# Designing a minibinder for a TACK group DUF371 domain-containing protein

The target is a DUF371 domain-containing protein from the TACK group.

Target sequence: MLLKEVFKAWGHPNVKATHKTTLEITREDYLTPRGDCIVAIKSERSVADLNHNLKQALMQRNARVTLKLKVLDVEDVVTGFGNEKLLLTSQMSMVCRKSDYICPRTLMIKCDKSAADIDRELIRYLKQGAQVEVTIEVEV

Starting binder: MPEFLIEAAPASDAGFIRYLREALEELRRYEVAEEVPRFMARLGPALFRRLVARGVSEDQRDDVFRQIWRHGDRLEHRRRAALQ

Predicted structure:
């Protein structure tokens, strides 16, 4: 069974995307250089306000998750896993983690990519403030 | 939203939970971003050592300190917005 949600977010000149273990998308409308895991701001969604059925699928033991980021004809994909202990309660952001650490912001764990691993051409567009299409797919 | 500090403690470690709660209350009282670097200089090393001593994972420790620094960013953003 495959569930999908698509929403928009935006880059920012301070996007660095250099953090080696996480990738974050936030609803906040500002970004400083300290936020080196953040790839997009002004997100239409945080983990808390994702579709109810998608959230239930994310909390399944065998959930396989992809997050796709697309600007124009450039895209990249992060893959990871959901987990029965996911909280999905933060109204601020969503975080993909290479580790298995779960907090209220965690979208998925054991990811194959962090912010540092995202295609630099895509990051270049994001540093220009481009709108990014974010697609979350969950397969259970 | 600085609940991340309390989440770092095992529920059975009441002394550490109390320590973290006190740190959280101090951070909540800050009104200017410059207080966060002072907090980090004064308390950061001790906080780090206590987290390590209690077996808190590297990823969670990184998240704790990242959220403390971002608290300062939040304060500065609010200040700039209030000056408009």
């Amino acid at each position: 069974m495959l569930l999908k949600e698509v929403f928009k977010a935006w880059g920012h000149p301070n996007v660095k995307a250099t953090h080696k273990t996480t990738l974050e998308i936030t609803r906040e409308d500002y970004l400083t250089p300290r936020g080196d895991c953040i790839v997009a701001i002004k997100s239409e969604r945080s983990v808390a306000d994702l579709n109810h059925n998608l959230k239930q699928a994310l909390m399944q033991r065998n959930a396989r998750v992809t997050l796709k980021l697309k600007v124009l004809d450039v895209e990249d994909v992060v893959t990871g896993f959901g987990n029965e202990k996911l909280l999905l309660t933060s109204q601020m952001s969503m975080v993909c983690r290479k580790s298995d650490y779960i907090c209220p912001r965690t979208l998925m764990i054991k990811c194959d990519k962090s912010a540092a691993d995202i295609d630099r051409e895509l990051i270049r567009y994001l540093k220009q403030g481009a709108q990014v299409e974010v697609t979350i797919e969950v397969e259970v | 939203m600085p609940e991340f500090l309390i989440e770092a403690a095992p529920a059975s470690d009441a002394g550490f939970i109390r320590y973290l709660r006190e740190a959280l209350e101090e951070l909540r009282r800050y009104e200017v971003a410059e207080e966060v670097p002072r907090f980090m200089a004064r308390l950061g090393p001790a906080l780090f050592r206590r987290l390590v001593a209690r077996g808190v994972s590297e990823d969670q420790r990184d998240d704790v300190f990242r959220q403390i620094w971002r608290h300062g960013d939040r304060l500065e953003h609010r200040r700039r917005a209030a000056l408009q």

Every structure and binding outcome here comes from prediction, not experiment.

## Helix 4 and the target's charged residues

If R70N and H77Y were the only differences from the starting binder, would predicted binding remain the same?

No, it would decrease sharply. Binder R70 forms salt bridges with target E24 and E28, whereas the short, neutral N70 only grazes E28 and Y30. Y77 keeps H77's packing on target Y30 but loses its hydrogen bond to D29, and binder E7 leaves target P104. The starting binder remains the template, the best design so far on which each variant is built.

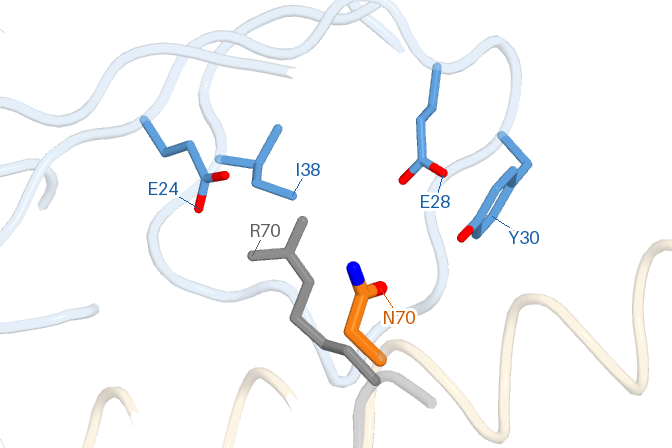
R70N near target E24, E28 and Y30, with the old side chain gray, the new one orange and target residues blue. Each close-up shows one of several predicted models, with close polar atoms joined by dashes; a bond that most other predictions lack is treated as absent in the text.

Do Q67H and L83A strengthen predicted binding?

No, it gets much weaker. Binder Q67 rests against target R105, which H67 hardly reaches, and position 83 has no steady contact either way. Binder D59 gains a salt bridge with target R97, while E7 loses P104. A stiff ring may follow R105 less well than a flexible chain.

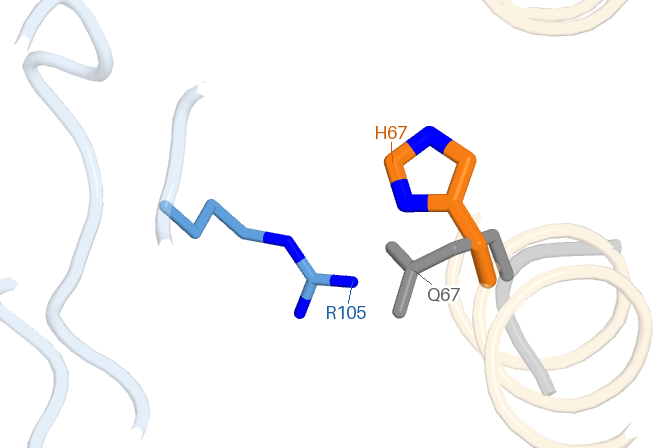
Q67H beside target R105.

Is R66T with D73E a neutral change for predicted binding?

No, it is very detrimental, and no reliable complex emerges. In the template, R66 lies against target H19 and C37 and pairs with D36, while D73 hydrogen-bonds to target T32 and pairs with R34. Threonine lacks arginine's reach and charge, and glutamate may be too long for aspartate's place.

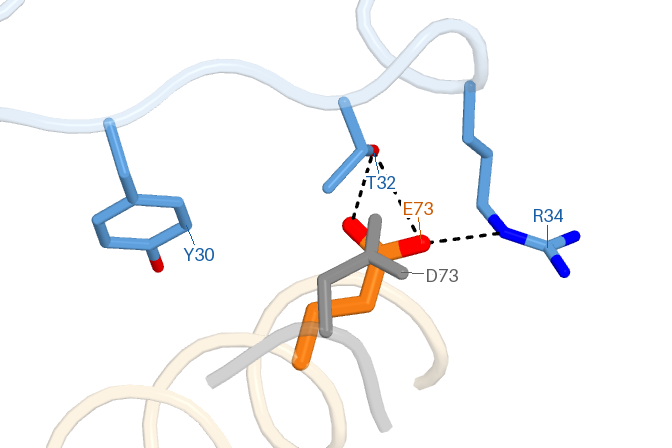
D73E among target Y30, T32 and R34.

With only D59M and R66L changed, would modelled binding remain the same?

No, it would fall steeply, leaving the binder's placement uncertain. Methionine cannot reproduce D59's carboxylate hydrogen bond to target S99, and leucine cannot pair with target D36 as R66 does. Hydrophobic side chains seem a poor substitute at one or both of these polar sites.

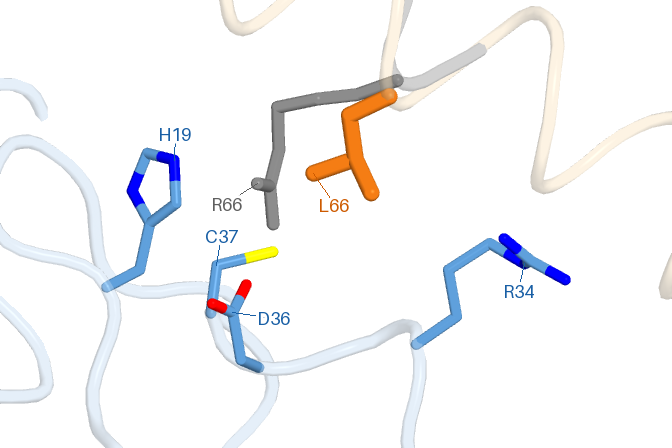
R66L near target H19, R34, D36 and C37.

Do E7A, D62Q and R66N improve predicted binding?

No, it gets far weaker, with no dependable binding arrangement. The mutations replace E7, which touches target P104, D62, which hydrogen-bonds to target H19, and R66. Losing the salt bridge to target D36 is a plausible cause shared by the R66 variants, though none isolates it.

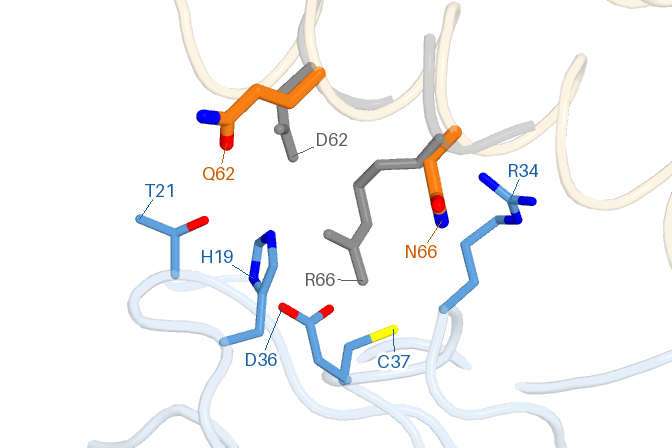
R66N and D62Q near target H19, T21, D36 and C37.

## Helix 1 and both ends of the helix 4 contact face

Are E7D and D59E neutral as far as predicted binding goes?

No, they are detrimental. The shorter D7 loses E7's contact with target P104. The longer E59 keeps the hydrogen bond to target S99, adds a salt bridge with R97 and packs against Y101 instead of S99. Those additions do not yield a better design, so the template is unchanged.

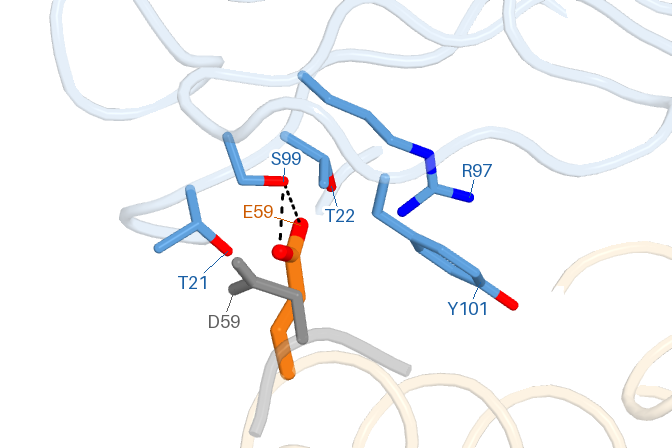
D59E beside target R97, S99 and Y101.

If D59N, R70F and R74S were the only differences from the template, would predicted binding hold?

No, it would drop greatly, and the model finds no convincing fit. D59N removes a charge beside target S99. Probably more important, neither phenylalanine nor serine can replace the salt bridges from R70 to target E24 and E28 and from R74 to E28.

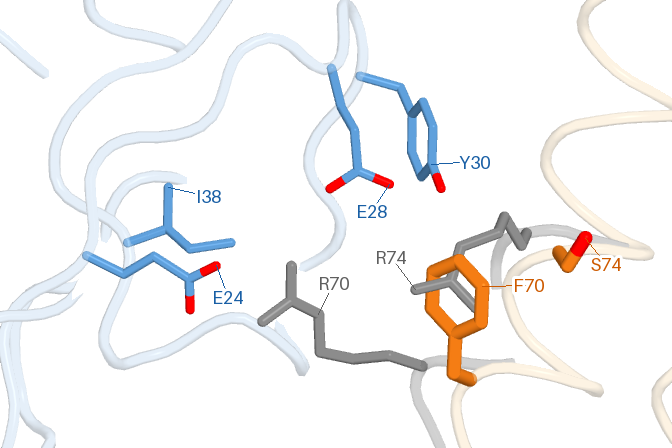
R70F and R74S near target E24, E28 and Y30, with the variant laid onto the earlier design's pose.

Do E7D, W69M and D73N strengthen computed binding?

No, it gets much weaker, without a trustworthy complex. In the template, target R34 meets both the broad ring of W69 and the negative charge of D73, a natural combination for holding an arginine. This variant removes both, and also shortens the side chain that touches target P104.

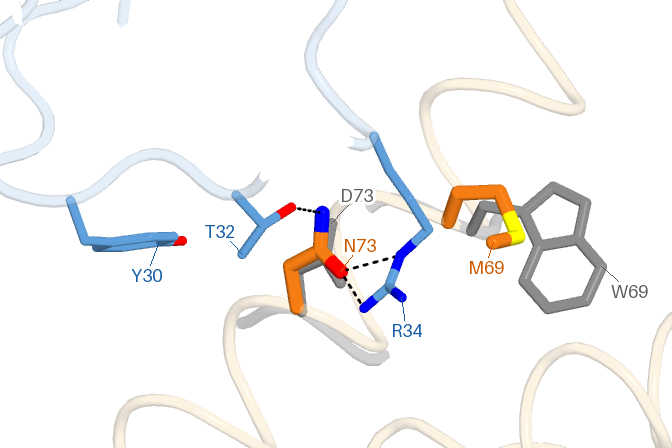
D73N and W69M around target Y30, T32 and R34.

## Outlying positions and the patch around target R105

Is E3S with L24E a neutral change for predicted binding?

No, it is beneficial, and this variant becomes the template. Neither binder position, 3 in helix 1 or 24 in helix 2, touches the target steadily before or after. Direct contacts do not explain the gain.

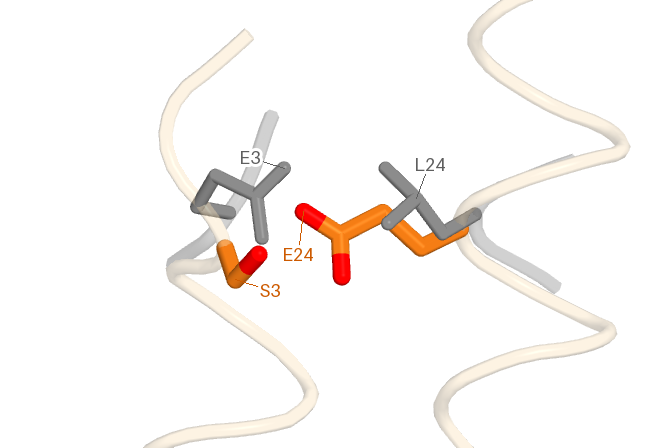
E3S and L24E, with no target residue close enough to draw.

If only Q67M and R74Y were added, would predicted binding remain the same?

No, it would increase, and both mutations are carried forward. M67 lies against target R105 as Q67 does, and its flexible, nonpolar chain may suit the arginine's hydrocarbon stem. In the template, R74 now only brushes target E28 and Y30, so little is given up for Y74, which brushes Y30. Binder R70 also gains packing against target M92.

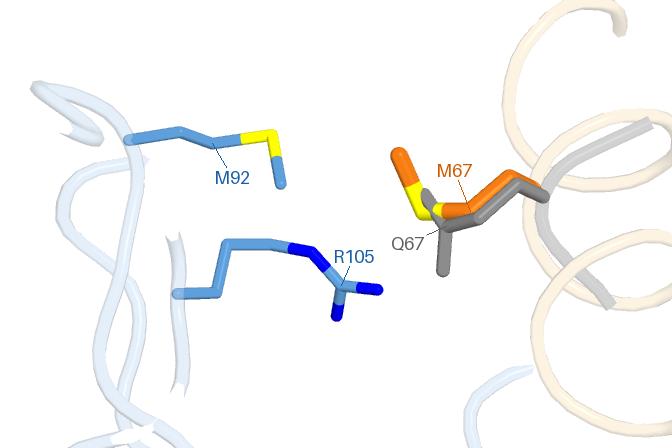
Q67M beside target M92 and R105.

Do D63E and R70E strengthen predicted binding?

No, it gets far weaker, and the binder has no well-defined position. D63 pairs with target R97 and R105 and rests on Y101, a fit that extra length could upset. R70E puts a negative charge where arginine pairs with target E24 and E28, probably turning attraction into repulsion.

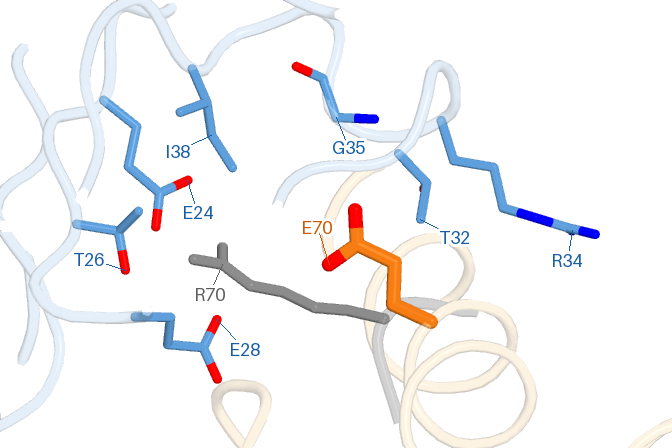
R70E near target E24, E28, T32 and R34.

Are Q60D, D63E and H77A neutral for modelled binding?

No, they are highly detrimental. D60 keeps Q60's packing on target Y101 and adds bonds to R97 and S99. E63 retains its salt bridges but loses Y101, and A77 still touches target Y30 but cannot hydrogen-bond to D29. The binder shifts, with Y74 settling against target Y30 while D59 loses S99 and D62 loses H19. The new contacts apparently do not compensate.

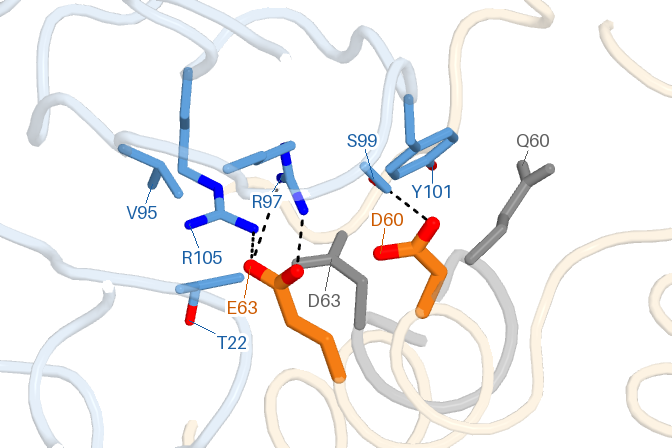
D63E and Q60D among target R97, S99, Y101 and R105.

## The binder's N-terminus and helix 4

With P2L, G15A and L43Q as the only changes, would predicted binding remain the same?

No, it would increase, making this the new template. These positions, in helices 1, 2 and 3, have no steady target contact before or after. However, binder F4 now nestles against target L87, Y101 and I102, although D59's hydrogen bond to S99 and R70's contact with M92 disappear. Replacing proline may reposition the start of helix 1, but no variant separates these mutations.

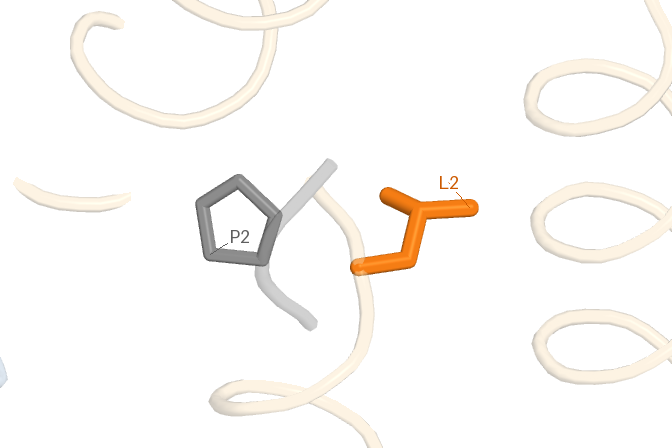
P2L, with the old binder laid onto the new pose and no target residue close enough to draw.

Do D59N and R70Q strengthen predicted binding?

No, it gets much weaker, and no credible complex forms. D59 rests on target S99, and R70 pairs with target E24 and E28. Both replacements are polar but uncharged, suggesting that hydrogen-bonding ability alone is insufficient at one or both sites.

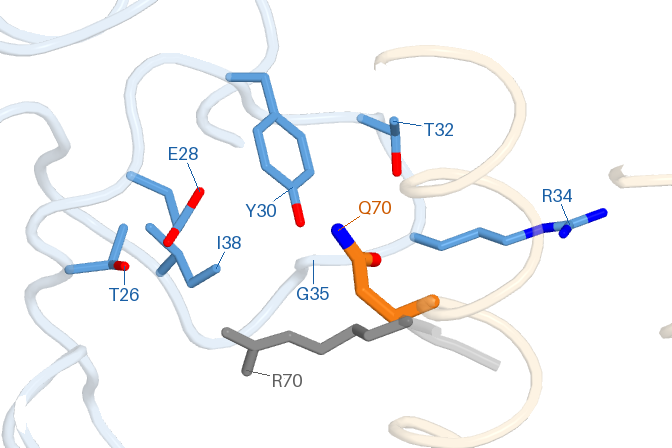
R70Q near target E28, Y30, T32 and R34.

Is F4W with Y74R a neutral change for predicted binding?

Yes, roughly neutral, so the template stays. F4 covers target L87, Y101, I102, C103 and P104, and W4 keeps most of this packing while hydrogen-bonding to the backbone of I102. R74, like Y74, only skims the target, and binder D59 regains its hydrogen bond to S99. This largely hydrophobic patch appears to accept either aromatic ring.

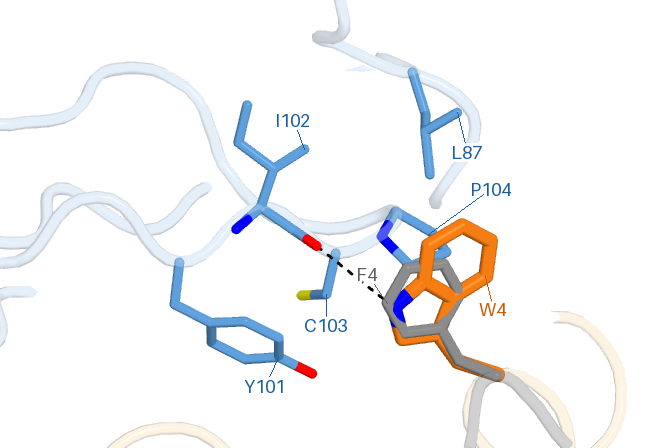
F4W against target L87, Y101, I102, C103 and P104.

If M67F and Y74I were the only differences from the template, would predicted binding remain the same?

No, it would decrease greatly. F67 keeps M67's contact with target R105 and adds M92, I74 only grazes target E28 and Y30, and binder D59 recovers its hydrogen bond to S99. The contacts do not account for the loss, though both rings tried at 67 occur in poor variants.

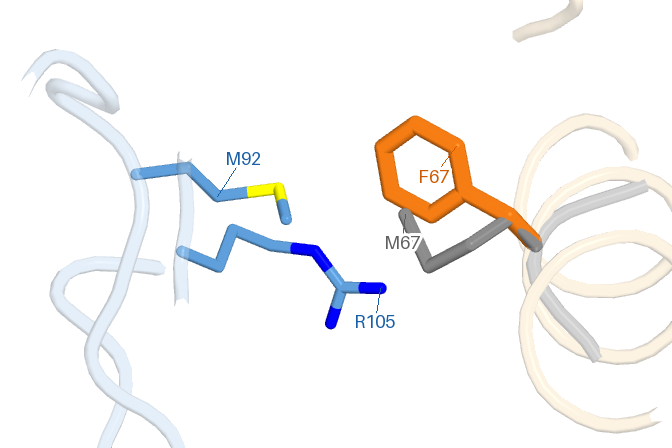
M67F beside target M92 and R105.

Do R66M and R70H strengthen predicted binding?

No, it gets far weaker. M66 touches target C37 but gives up H19 and the salt bridge to D36. H70 hydrogen-bonds to target E28 and Y30 in place of the salt bridges to E24 and E28. Binder D59 regains its S99 hydrogen bond, but M67 loses R105. Again, mostly neutral side chains seem unable to replace the arginines.

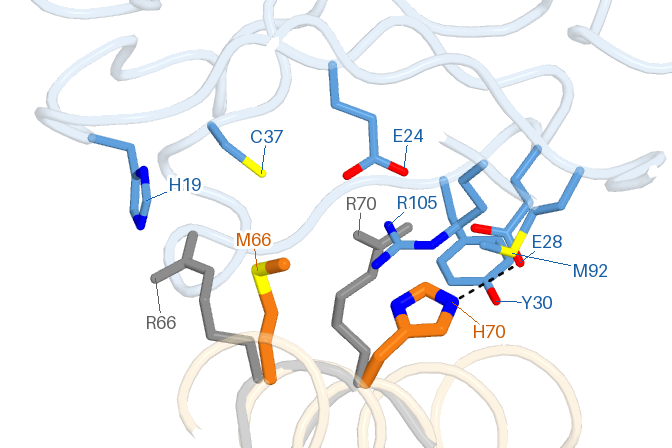
R70H and R66M near target H19, E24, E28, Y30 and C37.

## What this target wants

The best design carries P2L, E3S, G15A, L24E, L43Q, Q67M and R74Y. It is predicted to bind far better than the starting binder, with a confidently modelled interface.

Final binder: MLSFLIEAAPASDAAFIRYLREAEEELRRYEVAEEVPRFMARQGPALFRRLVARGVSEDQRDDVFRMIWRHGDYLEHRRRAALQ

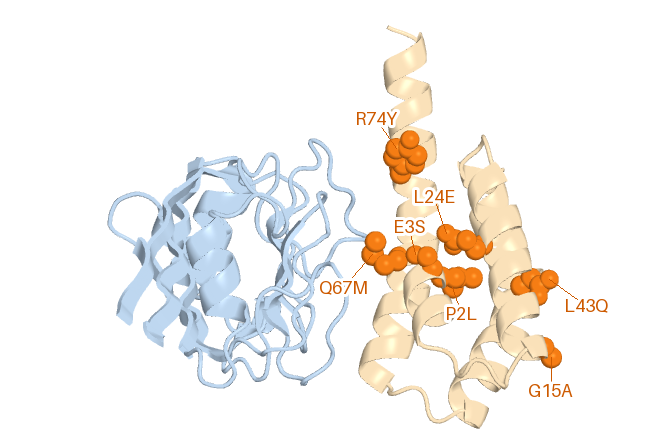
The final complex, with the target pale blue, the binder pale orange and side chains that differ from the start as orange spheres.

The predictions favor a helix 4 whose charges complement the target's: R66 for target D36, R70 for E24 and E28, D63 for R97 and R105, and D73 for R34 and T32. Every variant altering one of these fares much worse, although always with other mutations present.

Around them, the models favor keeping D59 by target S99, Q60 on Y101, D62 for H19, W69 against R34, and H77 for D29 and Y30. They also favor a flexible side chain such as methionine at 67, and an aromatic residue at 4 for the target's L87 and Y101 to P104 patch. Position 74 appears to accept tyrosine or arginine, and changes away from the interface can help.

The predictions argue against neutralizing or reversing the key charges, lengthening D63 or D73, placing a ring at 67, and assuming that an added contact means a better design.